Fitting a nanobody to the strands of a YmaF family protein

A protein face built from β-strands poses a mixed chemical problem. Nonpolar side chains lie beside charged ones, and a binder has to cover the former without stranding the latter away from water or a partner. The target here, a YmaF family protein from Bacillaceae, presented such a face to a 123-residue nanobody. All structures and changes in binding were predicted by computation, and none was checked by experiment.

The target sequence: MECTRQPLQIPHAHFFQGVTEMKEGHFHNLTGFSKPLNGNSYDGHFHYIEGLTTFDNQHYHRYYAKTGPPIPMLDGSHYHLFFGKSYRNYTDSEPTQFGGVVYSQQQRPVHQHFYSGRTSGPIGY

The starting nanobody: QVQLVESGGGLAKPGGSLRLSCVATGTILRLLILGWYRQAPGKDRELVAEIGSNGLTNYADSVKGRFTISRDDAKNAVYLQMSDLKSEDTAVYYCNIYALLRRGGEDKGYLYWGQGTRVTVSS

Predicted starting complex, target first:
């Protein structure tokens, strides 16, 4: 019977990049850093991602998602994939100030985007 | 179970063209990110092209202007049109599909790899 040592779980996060589907004649990009945790390429861990999309077509969307499990790379590191559905955008009929930011008075339909993306390898350890 | 079936590889002369195809079998709820990677002898696998759910593409610098990726979601397929082939394009090409499946009442993302199709470009 051979005893194999489990790989160490190391504190880390990931840079992530993603894009939304095209909808209402536009799309958005998502970039940021995941929430950190201790993990390795084989332990099934996940990260939370959250943020604001890029400002496109004079608006943005919030997003919040959990990544999938680690996907091992040949160098022994890993990355994650993710998908989700953004929160709704704000419209000109909403208050003109949100979170301390004054928004455009332009009218636009309320909508959401599906998005997907991937992370970098581990960072911050 | 989803499986990827690649085709279209083979032998080409410099300056020639090939069209790679990759079709996913099985029930898929939504295709998210589709791509092609390649691995030449003695080198690491590298991204060649990818296409996201919004239709935007990303290409390796070495293939820009010569290769075109496309997707056909009705057929669960991704294609790579390769033109102006060069000897340095010789490699095993792998398709890669990140897809959403319904499992246990939930939508879950899964990453699939093809088995590879060989492309040889020789003078």
């Amino acid at each position: 019977m051979e005893c194999t040592r489990q790989p160490l779980q190391i504190p880390h996060a990931h840079f992530f990049q993603g894009v939304t589907e095209m909808k209402e004649g536009h799309f958005h990009n998502l970039t940021g850093f995941s929430k950190p945790l201790n993990g390795n390429s084989y332990d099934g861990h996940f990260h939370y991602i959250e943020g604001l999309t890029t400002f496109d077509n004079q608006h943005y969307h919030r997003y919040y998602a959990k990544t999938g499990p680690p996907i091992p790379m040949l160098d022994g590191s890993h990355y994650h994939l993710f998908f989700g559905k953004s929160y709704r955008n704000y419209t000109d009929s909403e208050p003109t100030q949100f979170g301390g930011v004054v928004y455009s008075q332009q009218q636009r339909p309320v909508h959401q985007h599906f998005y997907s993306g991937r992370t970098s390898g581990p960072i911050g350890y | 179970q989803v499986q990827l079936v690649e085709s279209g590889g083979g032998l080409a002369k410099p300056g020639g063209s090939l069209r790679l195809s990759c079709v996913a079998t099985g029930t898929i709820l939504r295709l998210l990110i589709l791509g092609w990677y390649r691995q030449a002898p003695g080198k690491d696998r590298e991204l060649v092209a990818e296409i996201g759910s919004n239709g935007l593409t990303n290409y390796a610098d070495s293939v820009k202007g010569r290769f075109t990726i496309s997707r056909d979601d009705a057929k669960n397929a991704v294609y790579l049109q390769m033109s102006d082939l060069k000897s340095e394009d010789t490699a095993v090409y792998y398709c890669n599909i990140y897809a959403l499946l319904r499992r246990g009442g939930e939508d879950k993302g899964y990453l699939y790899w093809g088995q590879g199709t060989r492309v040889t470009v020789s003078s």

Residues are numbered sequentially along each chain, not by an antibody scheme. Initially, the binder's CDR1 loop lay against target Phe83, Phe114, Ser116 and Gly117, CDR2 against Val19, Glu21 and Phe27, and CDR3 against Ile71, Leu81 and Phe83. From the binder's framework, Tyr37 hydrogen-bonded to target Arg118, and Glu50 formed a salt bridge with it. Each mutant was made from the running best, at first this design.

The Leu111Phe mutant, altered in CDR3, was predicted to bind less avidly than the running best. Leucine had rested against target Ile71 and Leu81, whereas the mutant could not be placed reliably. A rigid ring may have fitted these aliphatic side chains poorly.

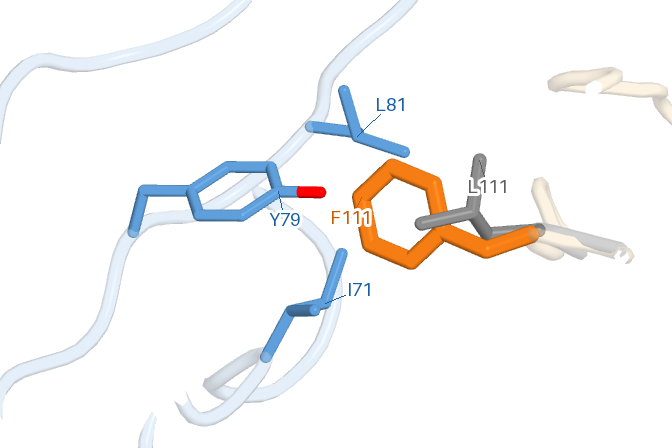
Leu111Phe laid onto the earlier pose, with the old side chain gray, the new one orange, and target Ile71, Tyr79 and Leu81 blue. Throughout, dashed lines are the polar contacts of just the one model drawn; some don't hold up in repeat predictions, and the text doesn't count them.

Tyr98Phe, also in CDR3, was expected to weaken binding. Tyrosine had leaned on target Leu81, and without its hydroxyl no dependable binding arrangement emerged. Because the ring remained, the hydroxyl seemed to matter, although the nonpolar contact did not explain why.

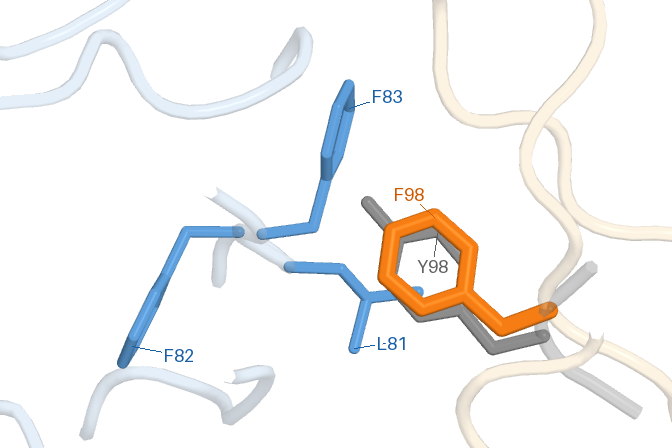
Tyr98Phe beside target Leu81, Phe82 and Phe83.

Given Ile33Val in CDR1, the binder was predicted to bind worse. Isoleucine had covered target Gly117, and the mutant's position on the target was uncertain. Glycine has no side chain to meet a partner halfway, so valine may have been too short.

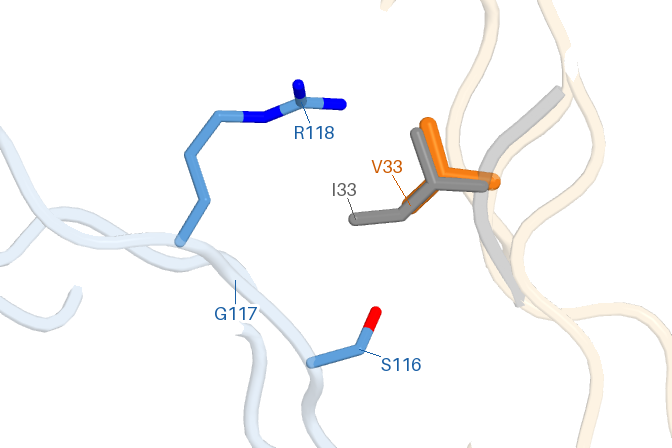
Ile33Val laid onto the earlier pose, with target Ser116, Gly117 and Arg118.

The Arg30Glu mutant's affinity was estimated to be lower than that of the running best. This CDR1 arginine had lain against target Phe114, and reversing its charge left no trustworthy pose. Repulsion from nearby target Glu21 was one possible cause.

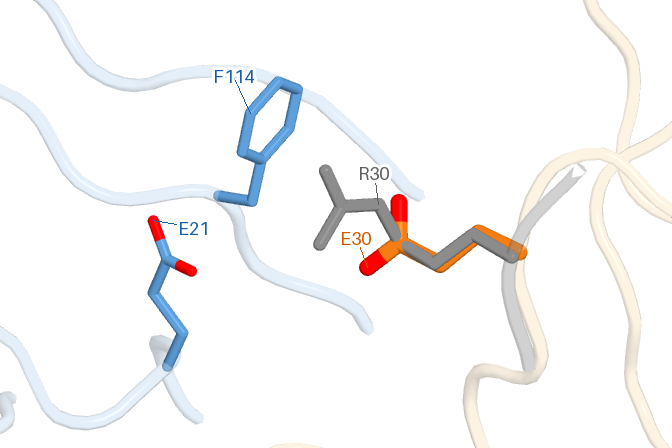
Arg30Glu laid onto the earlier pose, with target Glu21 and Phe114.

The Ser53Ile mutant, altered in CDR2, was predicted to bind far more avidly. Serine had only grazed target Glu21 and Ser116, but isoleucine nestled against Val19, Thr20, Glu21, Phe114 and Tyr115. Binder Asn54 also gained contact with target Phe27. The larger, nonpolar side chain probably filled an underused space spanning two strands, and this mutant became the running best.

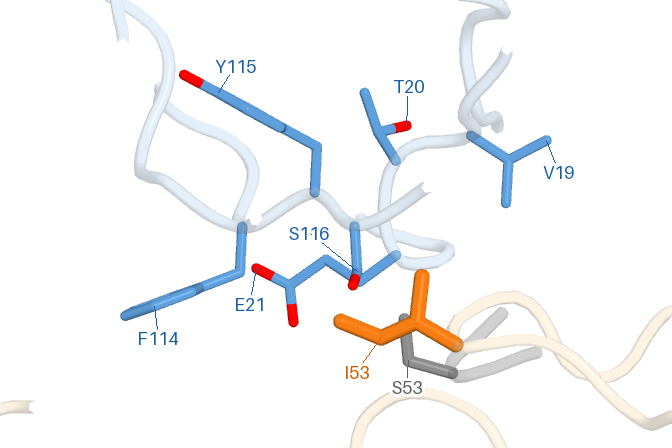
Ser53Ile among target Val19, Thr20, Glu21, Phe114, Tyr115 and Ser116.

Leu100Val, in CDR3, was expected to improve binding. Leucine had touched target Phe83 and Phe114. Valine kept only Phe83, but binder Tyr98 gained a hydrogen bond to the backbone of target Phe82. Trimming one side chain may thus have let the loop settle more favorably. The substitution was carried forward with Ile53.

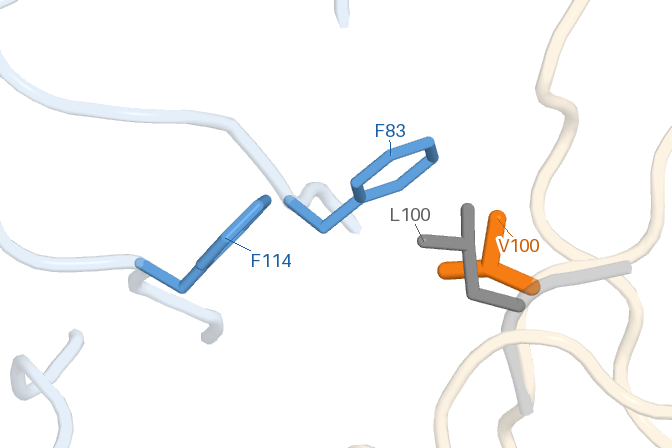
Leu100Val beside target Phe83 and Phe114.

With Arg30Gln, the binder was predicted to bind worse. In the running best, Arg30 now formed a salt bridge with target Glu21 besides touching Phe114. Neutral glutamine kept only the Phe114 contact, and binder Ile53 lost target Tyr115. A polar amide apparently offered little to make up for the missing charge pair.

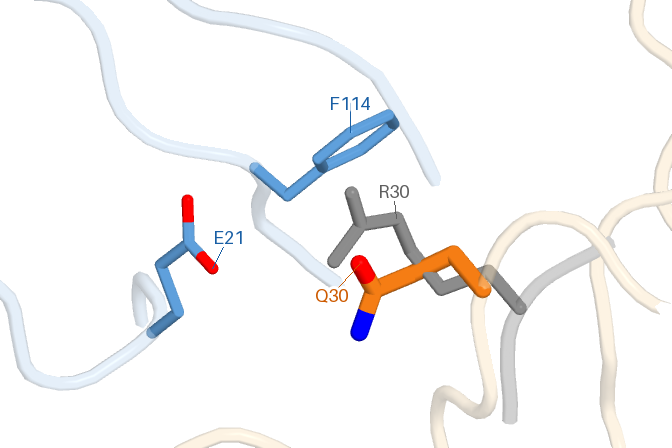
Arg30Gln beside target Glu21 and Phe114.

The Gly109Ala mutant's affinity was estimated to be close to that of the running best. This CDR3 glycine had just brushed target Phe83, and alanine made fuller contact with it. The added methyl brought no evident benefit, so glycine stayed.

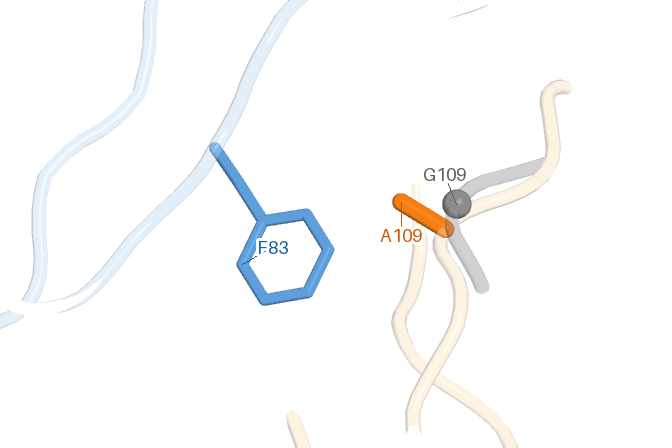
Gly109Ala next to target Phe83.

The Asn54Asp mutant, altered in CDR2, was predicted to bind less avidly. Asparagine had contacted target Val19, Glu21 and Phe27, and aspartate lost Glu21. Since the two side chains are nearly the same shape, repulsion between carboxylates was the likely explanation.

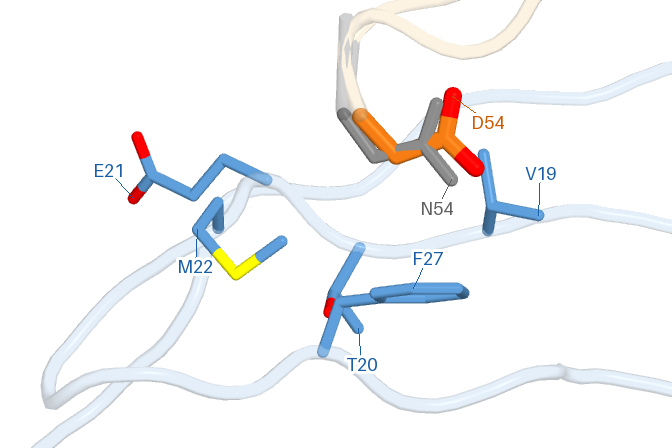
Asn54Asp with target Val19, Thr20, Glu21, Met22 and Phe27.

Gly109Val was expected to weaken binding greatly. Valine pressed on target Phe83, which glycine had merely skimmed, and the binder shifted. Binder Ile33 gained target Leu81, Asn58 reached target Arg118, and Glu50 hydrogen-bonded to target Tyr79. However, binder Leu32, Ile53 and Asn54 lost target Ser116, Thr20 and Phe27, respectively. The branched side chain may have levered the interface out of a better fit.

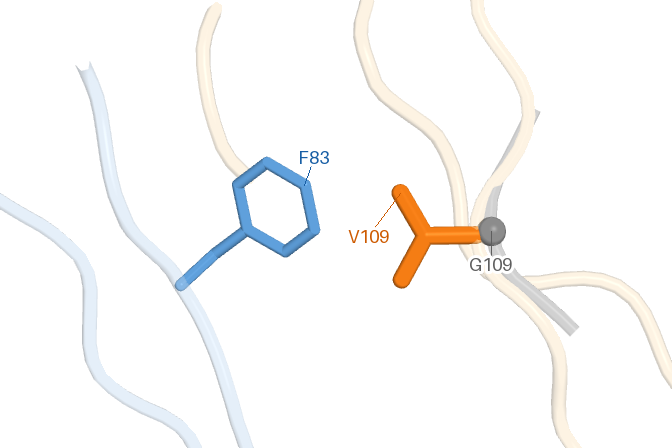
Gly109Val near target Phe83, with the old binder laid onto the new pose.

Given Ile53Thr, the binder was predicted to bind worse. Threonine kept target Glu21 and made a hydrogen bond to Ser116, but gave up Val19, Thr20, Phe114 and Tyr115. Like the original serine, it suggested that a hydroxyl here was worth less than broad nonpolar coverage.

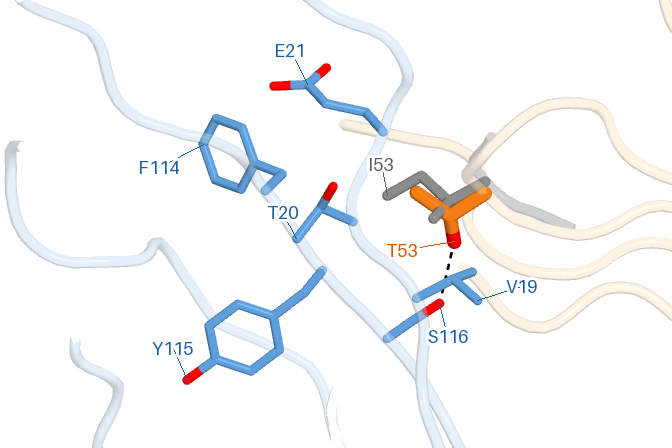
Ile53Thr among target Val19, Thr20, Glu21, Phe114, Tyr115 and Ser116.

The Arg30Phe mutant's affinity was estimated to be lower than that of the running best. Phenylalanine still met target Phe114 but could not form the salt bridge to Glu21. Bringing two aromatic rings together apparently did not repay that loss.

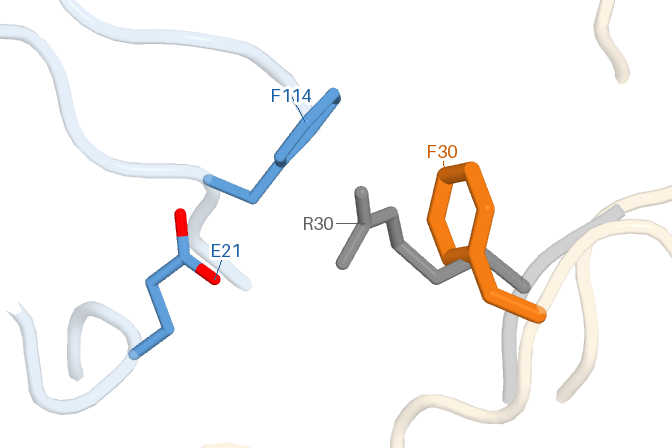
Arg30Phe beside target Glu21 and Phe114.

The Gly52Leu mutant, altered in CDR2, was predicted to bind more avidly. Glycine had made no lasting contact, whereas leucine reached target Val19. Burying more of that valine probably outweighed the loss of contact between binder Ile53 and target Tyr115. Leu52 joined Ile53 and Val100 in the running best.

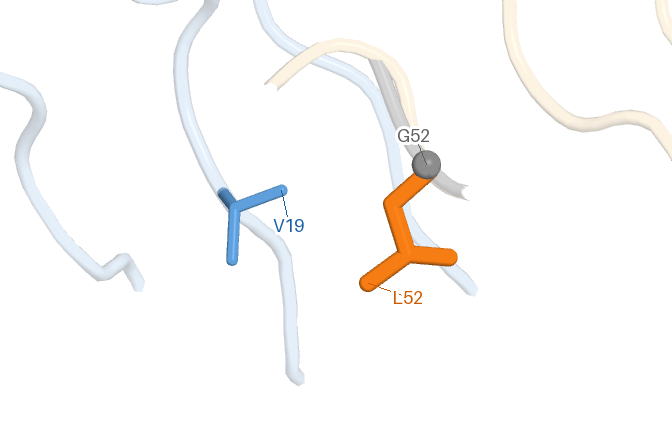
Gly52Leu next to target Val19.

Arg30Leu was expected to leave binding about as it was. Leucine retained target Phe114 and lost the salt bridge to Glu21, so that bridge appeared dispensable, at least with Leu52 present. Perhaps leucine suited Phe114 well enough to compensate where glutamine and phenylalanine had not, though the contacts did not distinguish them. Arginine was kept.

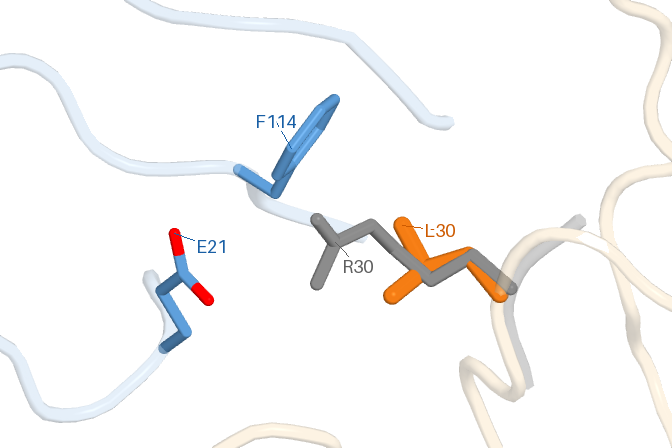
Arg30Leu beside target Glu21 and Phe114.

With Gly109Arg, the binder was predicted to bind worse. Where glycine had scarcely met target Phe83, arginine lay against it and hydrogen-bonded to the backbone of Lys66 and Thr67. Binder Ile53 also regained target Tyr115. These gains did not explain the outcome, which may have reflected the cost of immobilizing a long, charged side chain and stripping away its water.

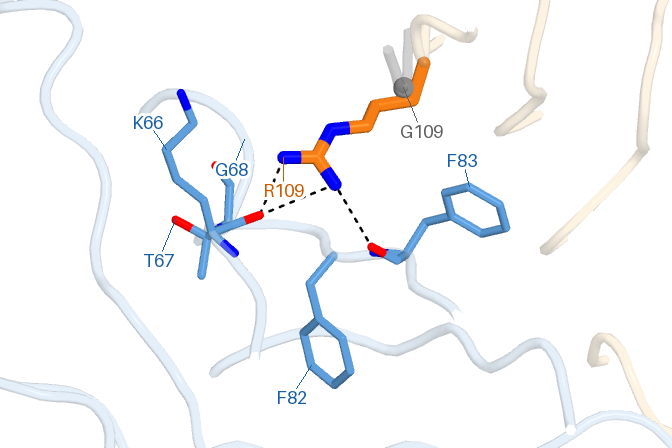
Gly109Arg with target Lys66, Thr67, Gly68, Phe82 and Phe83.

The Asn54Pro mutant's affinity was estimated to be lower than that of the running best. Proline held none of asparagine's contacts with target Val19, Glu21 and Phe27. Binder Ile53 traded target Thr20, Glu21 and Phe114 for Phe27, while binder Leu56 picked up target Val19. Proline's constrained backbone probably reshaped CDR2.

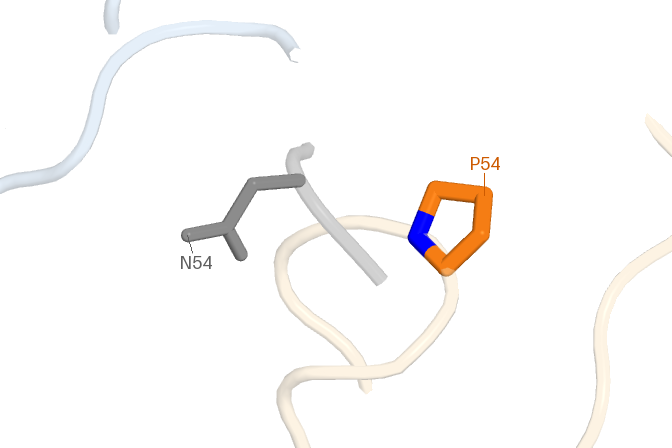
Asn54Pro, with the old binder laid onto the new pose.

The best design overall combined Gly52Leu, Ser53Ile and Leu100Val. It was predicted to bind far better than the starting nanobody, and its interface was modelled with confidence.

The final sequence: QVQLVESGGGLAKPGGSLRLSCVATGTILRLLILGWYRQAPGKDRELVAEILINGLTNYADSVKGRFTISRDDAKNAVYLQMSDLKSEDTAVYYCNIYAVLRRGGEDKGYLYWGQGTRVTVSS

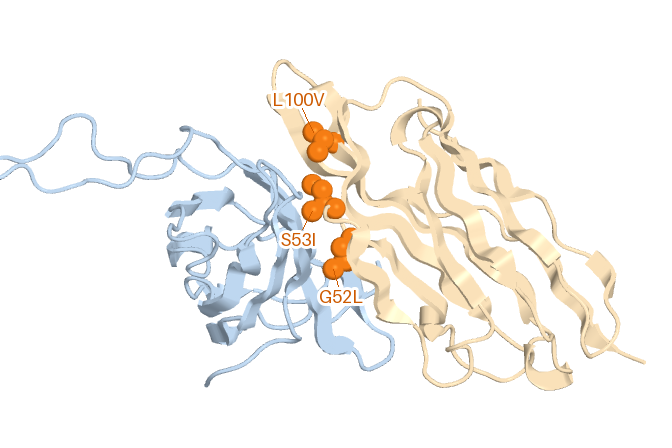
The final complex, with the target pale blue, the binder pale orange, and the side chains from Gly52Leu, Ser53Ile and Leu100Val as orange spheres.

Above all, the predictions favored aliphatic bulk in CDR2: isoleucine at binder position 53, spanning target Val19 and Phe114, and leucine at 52 over Val19. Beside them, neutral Asn54 suited target Glu21, and Leu56 covered target Phe27. In CDR1, they favored isoleucine at 33 over target Gly117 and arginine or leucine at 30 against target Phe114, while framework Glu50 paired with target Arg118. In CDR3, they favored a compact valine at 100 on target Phe83, leucine at 111 on target Leu81, tyrosine at 98 bonded to the target backbone, and glycine or alanine at 109.

They disfavored acidic side chains near target Glu21 and, on the binder, small polar residues at 53, proline at 54, valine at 33, glutamine at 30, phenylalanine at 30, 98 or 111, and bulk at 109, even when it added contacts.